# Fitting a minibinder to a chemosensory protein

The binder covers a mostly helical surface of a chemosensory protein, where valine, alanine and leucine side chains lie among polar and charged ones, many of them acidic.

Target sequence: MKCIYVLSFLLALAAVQAEDKYSTENDNLDIDAVVANVDTLTNFVACFVDQEPCDAVAADFKKDIQEAVTTRCAKCTDAQKHIFYKFILGLKEELPRGYEEFRRKYDPENKHFSALENAVSPA

Starting minibinder, 78 residues: QQQQQQQQGGGSAQQQREQRRLARLIDLVPGASPRTARRLLESANFRRLMARYYPHFRDSPEMERLRAYVAELEARDQ

This is the structural model for those sequences.
Amino acid sequence: MKCIYVLSFLLALAAVQAEDKYSTENDNLDIDAVVANVDTLTNFVACFVDQEPCDAVAADFKKDIQEAVTTRCAKCTDAQKHIFYKFILGLKEELPRGYEEFRRKYDPENKHFSALENAVSPA
Amino acid sequence: QQQQQQQQGGGSAQQQREQRRLARLIDLVPGASPRTARRLLESANFRRLMARYYPHFRDSPEMERLRAYVAELEARDQ
């Protein structure tokens, strides 16, 4: 009897400890290069807000954006948090209309972005 | 002469997509910092699309806003 409860506890603990993270295929994206090139930056934003087709890299990030916004990036790797932080900061600083397009699509009621930005900021 | 009006919104699917892309790029410039506005106006995408589609946008509301914003930036640089 006690062994069964220990196994149930260990199984529950393992399930809690399992990292449910987004695909890491593009964690090596050079986000500084993306933000530094306005053509590249505008192409990413256009893909994310459904104005242009996405390439494979942008599509991979796009599939997770809505959930990441809503959950404060709970399923993001550290690399993905860094990419998202730099992308948001780059839009706010370099492309404020693009930032507004992005916010309007993913947080139209403006309920999540502040908490998201805190969660992805470097410590 | 009237036939030209009927084709104003027409064109290949590619042309329509590129015109929408230019309209969006035009709309991105107002509010940008002077540095970012210059980068957008000088960018390869913007220059290519403007060279091709400027006559379609010359008198459009988004172009008027762009011109007003550029004039404002130039006045501040004086």
């Amino acid at each position: 009897m006690k062994c069964i409860y220990v196994l149930s506890f260990l199984l529950a603990l393992a399930a809690v400890q399992a990292e449910d993270k987004y695909s890491t295929e593009n964690d090596n994206l050079d986000i500084d290069a993306v933000v530094a090139n306005v053509d590249t930056l505008t192409n990413f934003v256009a893909c994310f807000v459904d104005q242009e087709p996405c390439d494979a890299v942008a599509a991979d990030f796009k599939k997770d954006i809505q959930e990441a916004v809503t959950t404060r990036c709970a399923k993001c790797t550290d690399a993905q948090k860094h990419i998202f932080y730099k992308f948001i900061l780059g839009l706010k600083e370099e492309l404020p209309r693009g930032y507004e397009e992005f916010r309007r699509k993913y947080d139209p009621e403006n309920k999540h972005f502040s908490a998201l930005e805190n969660a992805v900021s470097p410590a | 002469q009237q036939q030209q009006q009927q084709q104003q919104g027409g064109g290949s699917a590619q042309q329509q997509r590129e015109q929408r892309r230019l309209a969006r790029l035009i709309d991105l410039v107002p509010g940008a910092s002077p540095r970012t506005a210059r980068r957008l106006l000088e960018s390869a995408n913007f220059r290519r699309l403007m060279a091709r589609y400027y006559p379609h946008f010359r008198d459009s509301p988004e172009m008027e806003r762009l011109r007003a914003y550029v004039a404002e930036l130039e006045a501040r640089d004086q």

All structures and binding effects here come from computing and evaluating modelled interfaces, not from measurement.

At the start, the binder's first helix reaches target N43, A46, Q51 and E101, while its second lies against target V38, E94 and L95. Each round edits the template, meaning the best design so far. Edits always refer to the binder, and target residues are marked as such.

## Round 1: G9Q, R21K, D27R, N45T

What do these edits to the first and third helices do? Predicted affinity is about unchanged, and the template stays.

R27 forms a salt bridge with target E101, which aspartate could not. However, K21 loses arginine's hydrogen bond to target N43, and T45 and its neighbours lose theirs to target D39. Gains and losses may cancel.

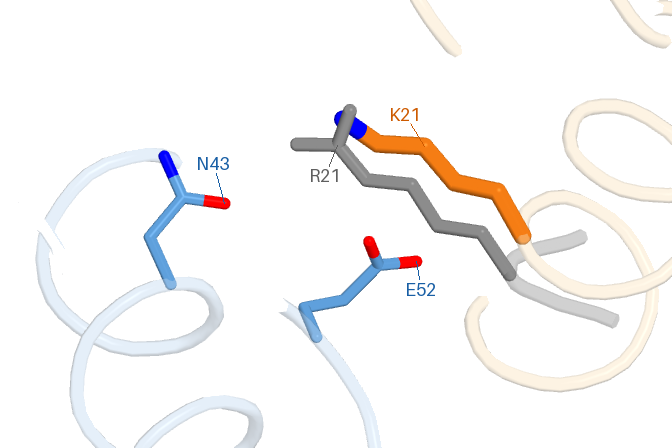
R21K is shown near target N43 and E52, with the old side chain gray, the new one orange and target residues blue. Throughout, dashed lines are the polar contacts of just the one model drawn; a bond that most other predictions lack is treated as absent in the text.

## Round 2: R24H, G31A, E62N, A68R

How does the design fare with its first and fourth helices edited? It ranks worse.

In the template, R24 lies against target A46 and Q51 and pairs with target E101, whereas the other edited positions make little or no contact. That makes R24H the likeliest cause, though the variant cannot be placed reliably.

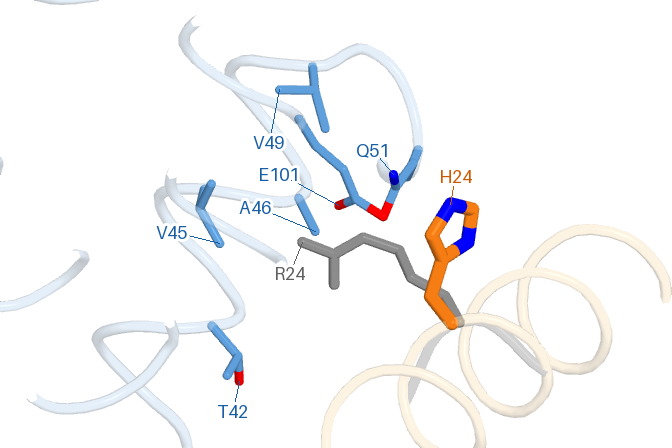
R24H appears among target A46, V49, Q51 and E101.

## Round 3: R24N, G31N

What happens with asparagine at both 24 and 31? Predicted affinity falls.

No dependable structure emerges. Short, polar asparagine may cover the surface around target A46 less well than arginine's long side chain. G31N, beside target P96, could also contribute.

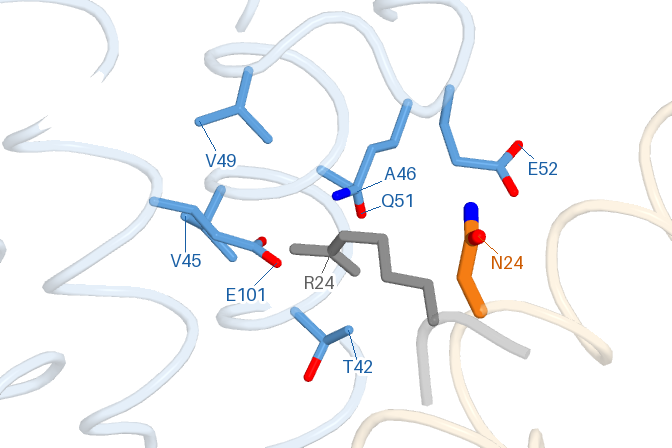
R24N is drawn with target A46, Q51, E52 and E101.

## Round 4: R24Q, A32L, R39D, A44G

How do edits spread across the interface affect it? The modelled interaction gets weaker.

The binder's placement is uncertain. Besides replacing R24, this set swaps R39, which rests on target V38, for an acid that nearby target D39 might repel. The effects cannot be separated.

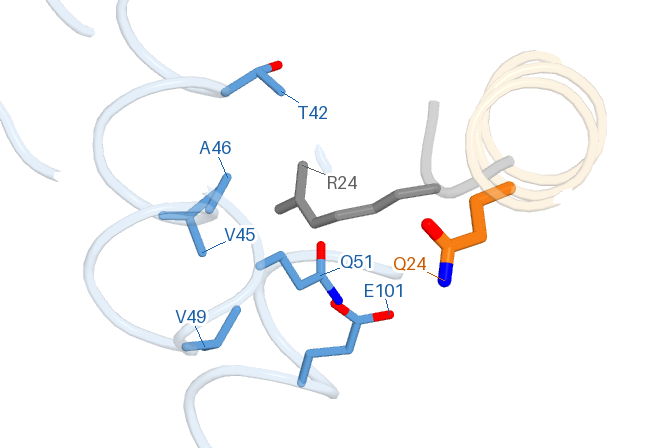
R24Q is seen beside target A46, V49, Q51 and E101.

## Round 5: L25W, R35Y

What do aromatic rings at 25 and 35 bring? The pair is predicted to be harmful.

In the template, L25 on the first helix touches target T42, and R35 on the second forms a salt bridge with target E94. Tryptophan may be too bulky, and tyrosine lacks the charge, but there is no trustworthy structure to check either idea.

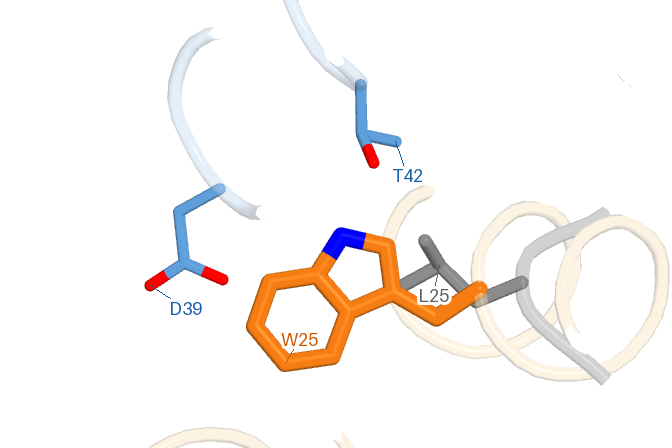
L25W is shown with target D39 and T42.

## Round 6: T36I, R39Y

How do isoleucine and tyrosine suit the second helix? Predicted affinity rises sharply, and this design becomes the template.

T36 hydrogen-bonds to target E94. I36 gives up that bond but nestles against target V38, E94 and L95. Y39 keeps the contact with target V38 and adds packing and a hydrogen bond to target D39. Elsewhere, binder S33 gains a backbone hydrogen bond with target E94, and binder R21 switches from bonding target N43 to a salt bridge with target E52.

Covering nonpolar surface plausibly repays a lost hydrogen bond, which water can often replace. Neither edit can be credited alone.

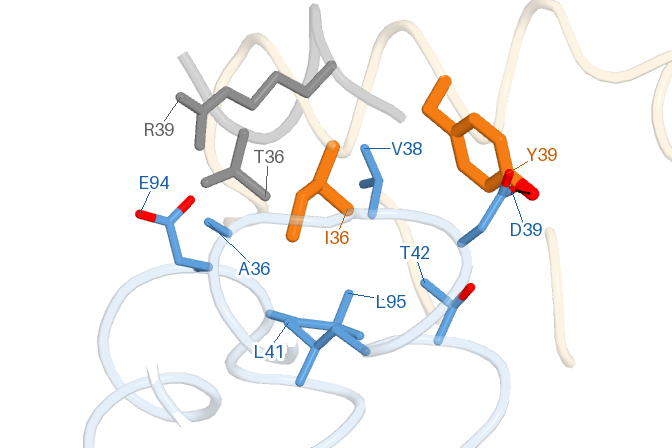
T36I and R39Y appear with target V38, D39, E94 and L95.

## Round 7: Q19R, R24Q, L28F, I36T

What follows when threonine returns to 36 alongside edits to the first helix? The design ranks far worse.

Its binding geometry is unresolved. Glutamine cannot keep R24's salt bridge, threonine may undo I36's packing, and phenylalanine may crowd the place where L28 meets target L95 and R97.

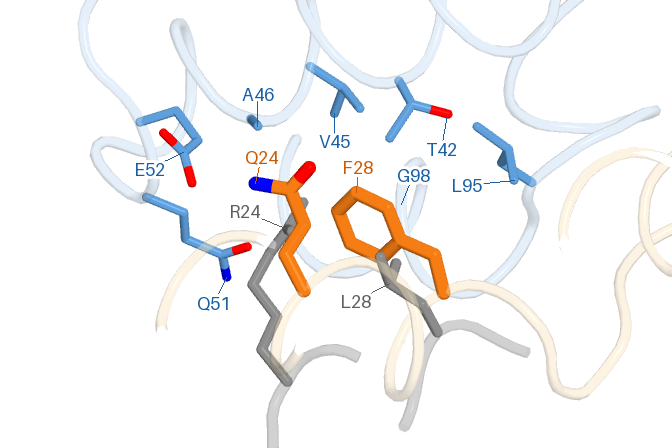
L28F and R24Q are drawn with target T42, A46, Q51 and L95.

## Round 8: R24H, G31F, I36R, L40V

How does this mix of sizes and charges perform? It is predicted to weaken binding greatly.

The variant finds no convincing position. I36R would bring a charge against nonpolar target V38 and L95, a plausible penalty, but R24 is lost too. G31 and L40 only graze the target in the template.

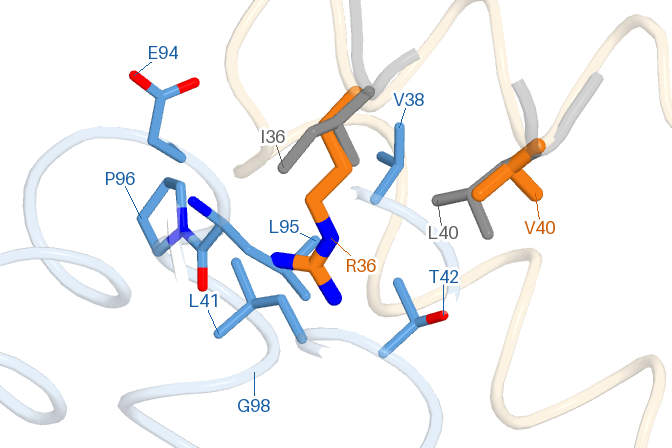
I36R and L40V are laid onto the template's pose near target V38, T42, E94 and L95.

## Round 9: Q19A, I36T, Y39R, E42R

What if 36 and 39 revert while 19 and 42 change? Predicted affinity falls steeply.

Binder positions 19 and 42 have no lasting contact before or after, which points to the reversions. T36 regains its hydrogen bond to target E94 but leaves target V38, and R39 lacks tyrosine's bond to target D39. S33's backbone bond and R21's salt bridge also vanish, largely reversing round 6.

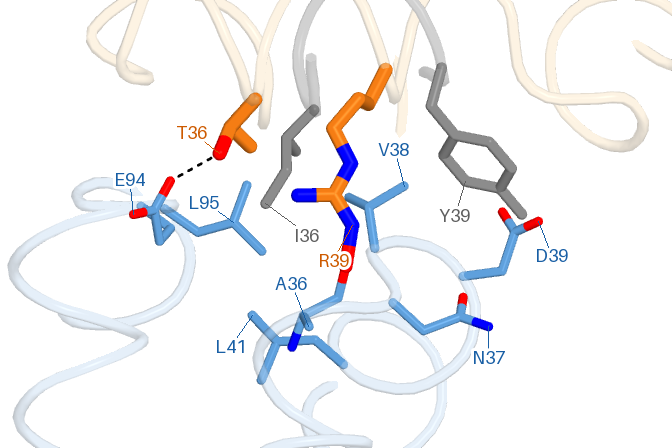
I36T and Y39R are shown among target V38, D39, E94 and L95.

## Round 10: R24F, D27R, I36A, R76M

What comes of phenylalanine at 24 and arginine at 27, with edits at 36 and 76? The modelled interaction gets much stronger, and all four edits enter the template.

F24 keeps arginine's packing against target A46, Q51 and E101 and extends it to target V49. R27 takes over the salt bridge to target E101. The two seem to divide R24's work, with a ring covering nonpolar surface and a charge supplied from one helical turn away. D27R brings no net gain in round 1, so its companions probably matter.

Binder A36 retains only the contact with target V38, and M76 makes no steady contact. Either may simply be a passenger.

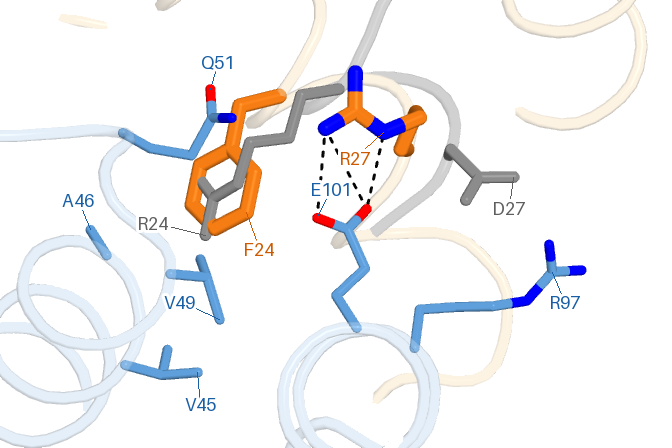
R24F and D27R appear with target A46, V49, Q51 and E101.

## Round 11: R27Y, L28R

What happens when tyrosine takes 27 and arginine moves to 28? The edits are predicted to be very harmful.

Tyrosine cannot reproduce R27's salt bridge to target E101, and arginine puts a charge where L28 touches target T42 and L95. Both explanations are inferred from the template, since the new complex is too uncertain to read.

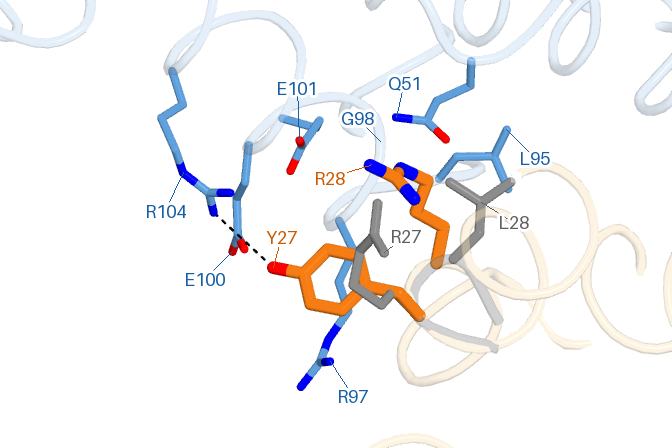
L28R and R27Y are seen near target L95, R97 and E101.

## Round 12: F24R, A32Y

How does arginine at 24 fare now, with tyrosine in the loop at 32? The variant ranks far worse.

It has no reliable placement. Losing the ring against target A46 and V49 is a likely cause, although tyrosine might also crowd target E94, L95 and P96, which A32 only brushes.

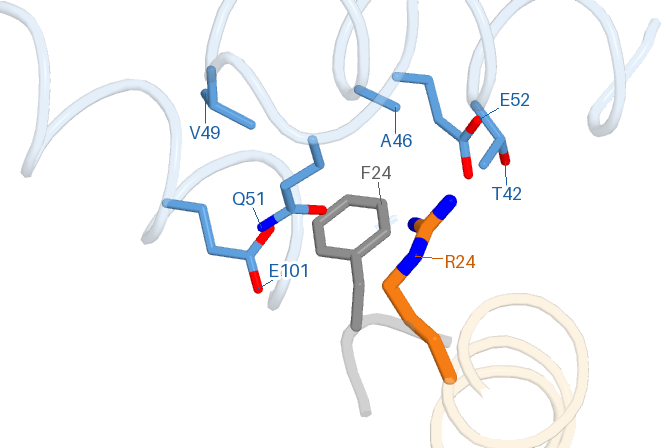
F24R is drawn beside target A46, V49, Q51 and E101.

## Round 13: R27H, A36Y

What do rings at 27 and 36 change? Together they are predicted to be harmless, with no clear gain, so the template stays.

H27 replaces the salt bridge with a hydrogen bond to target E101 and also bonds to target R97. Y36 spreads over target V38, L41, E94 and L95 and bonds to the backbone of target V35. Meanwhile, binder R35 loses its bond to that backbone, and L28 leaves target L95. New contacts may merely substitute for old ones.

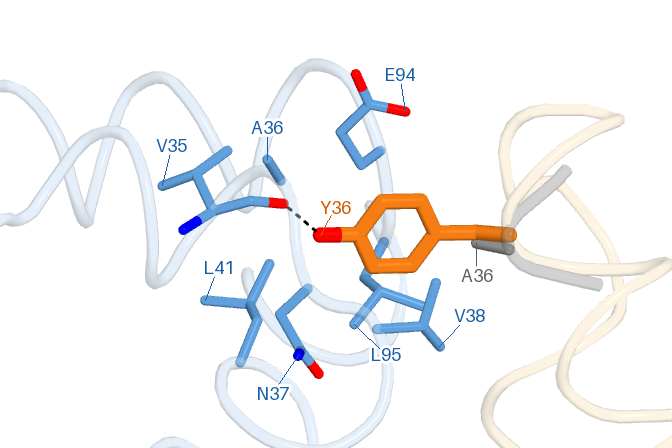
A36Y is shown among target V35, V38, L41, E94 and L95.

## Round 14: R20Q, R21K, G31S, Y39R

How do polar swaps on the first helix combine with arginine at 39? Predicted affinity rises, and the template takes all four edits.

Where R20 hardly reaches target Q51, Q20 hydrogen-bonds to it and to the backbone of target D50. S31 adds a bond to the backbone of target R97, and K21 preserves the salt bridge with target E52. R39 now forms a salt bridge with target D39, unlike in round 9, suggesting that its value depends on its surroundings.

Together these contacts apparently outweigh any repulsion as binder R27 approaches target R97.

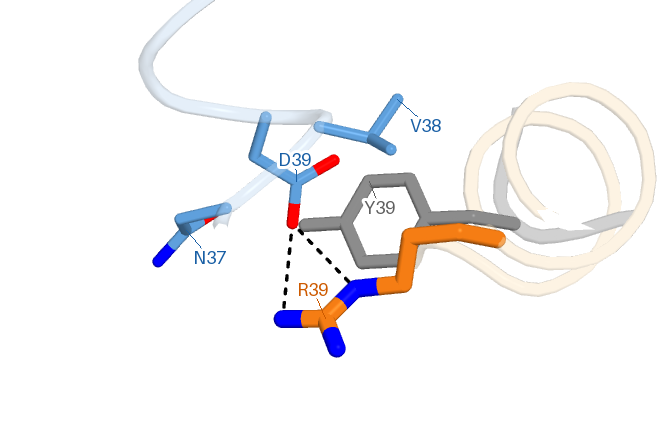
Y39R appears with target N37, V38 and D39.

## Round 15: Q20R, S33D, R39P, L40P

What results from prolines at 39 and 40, with charges at 20 and 33? The modelled interaction gets much weaker.

No clear binding arrangement emerges. Proline lacks the backbone NH that helices use for hydrogen bonding, so the pair probably distorts the second helix where it meets target V38, D39 and T42. S33D also puts an acid beside target E94, and Q20's bonds may be lost.

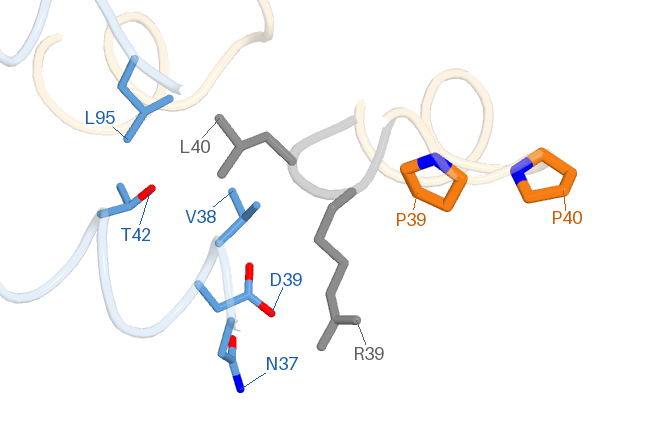
R39P and L40P are overlaid on the template's pose beside target V38, D39 and T42.

## Round 16: R17L, L28F, S33G, A36P

How does the design respond to edits in the first two helices and their connecting loop? They are predicted to weaken binding substantially.

Without a dependable structure, the causes remain tentative. Proline may disturb the second helix, glycine removes the hydroxyl that S33 offers target E94, and phenylalanine may fit poorly beside target R97.

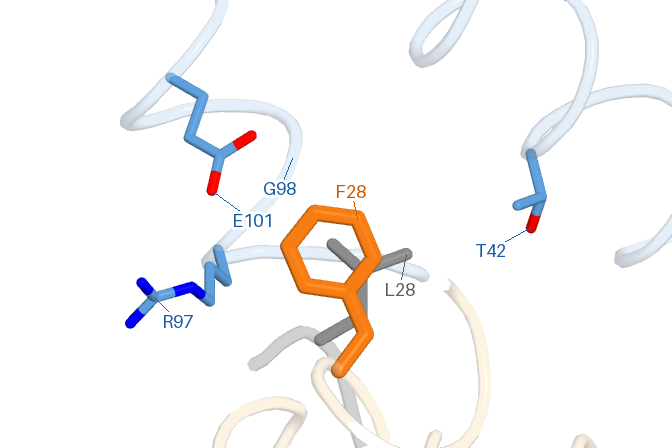
L28F is drawn with target T42, R97, G98 and E101.

## The final design

The best design is the template from round 14, which ranks far better than the start. It carries R20Q, R21K, R24F, D27R, G31S, T36A and R76M, and its interface is predicted with confidence.

Final sequence: QQQQQQQQGGGSAQQQREQQKLAFLIRLVPSASPRAARRLLESANFRRLMARYYPHFRDSPEMERLRAYVAELEAMDQ

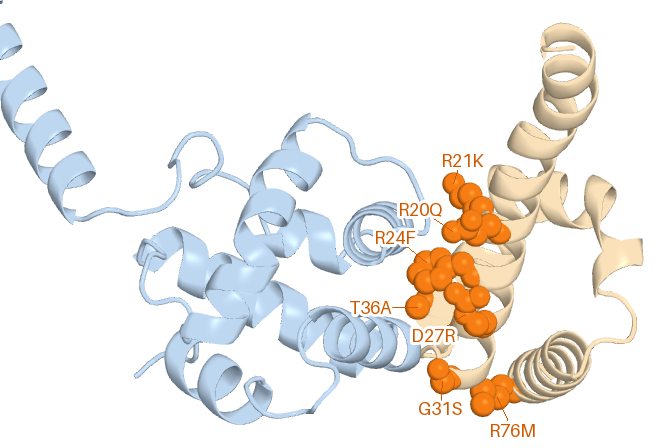
The whole complex shows the target in pale blue and the binder in pale orange, with side chains that differ from the start as orange spheres.

## What this target wants from a binder

The predictions favor nonpolar packing bordered by polar partners, although edits always come in groups, so individual roles are inferred. On the first helix, they favor phenylalanine at 24 over target A46 and V49, leucine at 28, and a partner for target E101 at 27, either arginine or possibly histidine. A positive charge at 21 meets target E52, while Q20 and S31 bond to the target's backbone.

In the loop and second helix, S33 and R35 engage target E94, and L40 covers target V38 and T42. Position 36 appears to need packing against target V38, which alanine, isoleucine and tyrosine all provide. Position 39 suits tyrosine or arginine when it can reach target D39.

The predictions disfavor designs with histidine, asparagine or glutamine at 24, phenylalanine or arginine at 28, threonine or arginine at 36, acids facing target D39 or E94, and prolines in the second helix.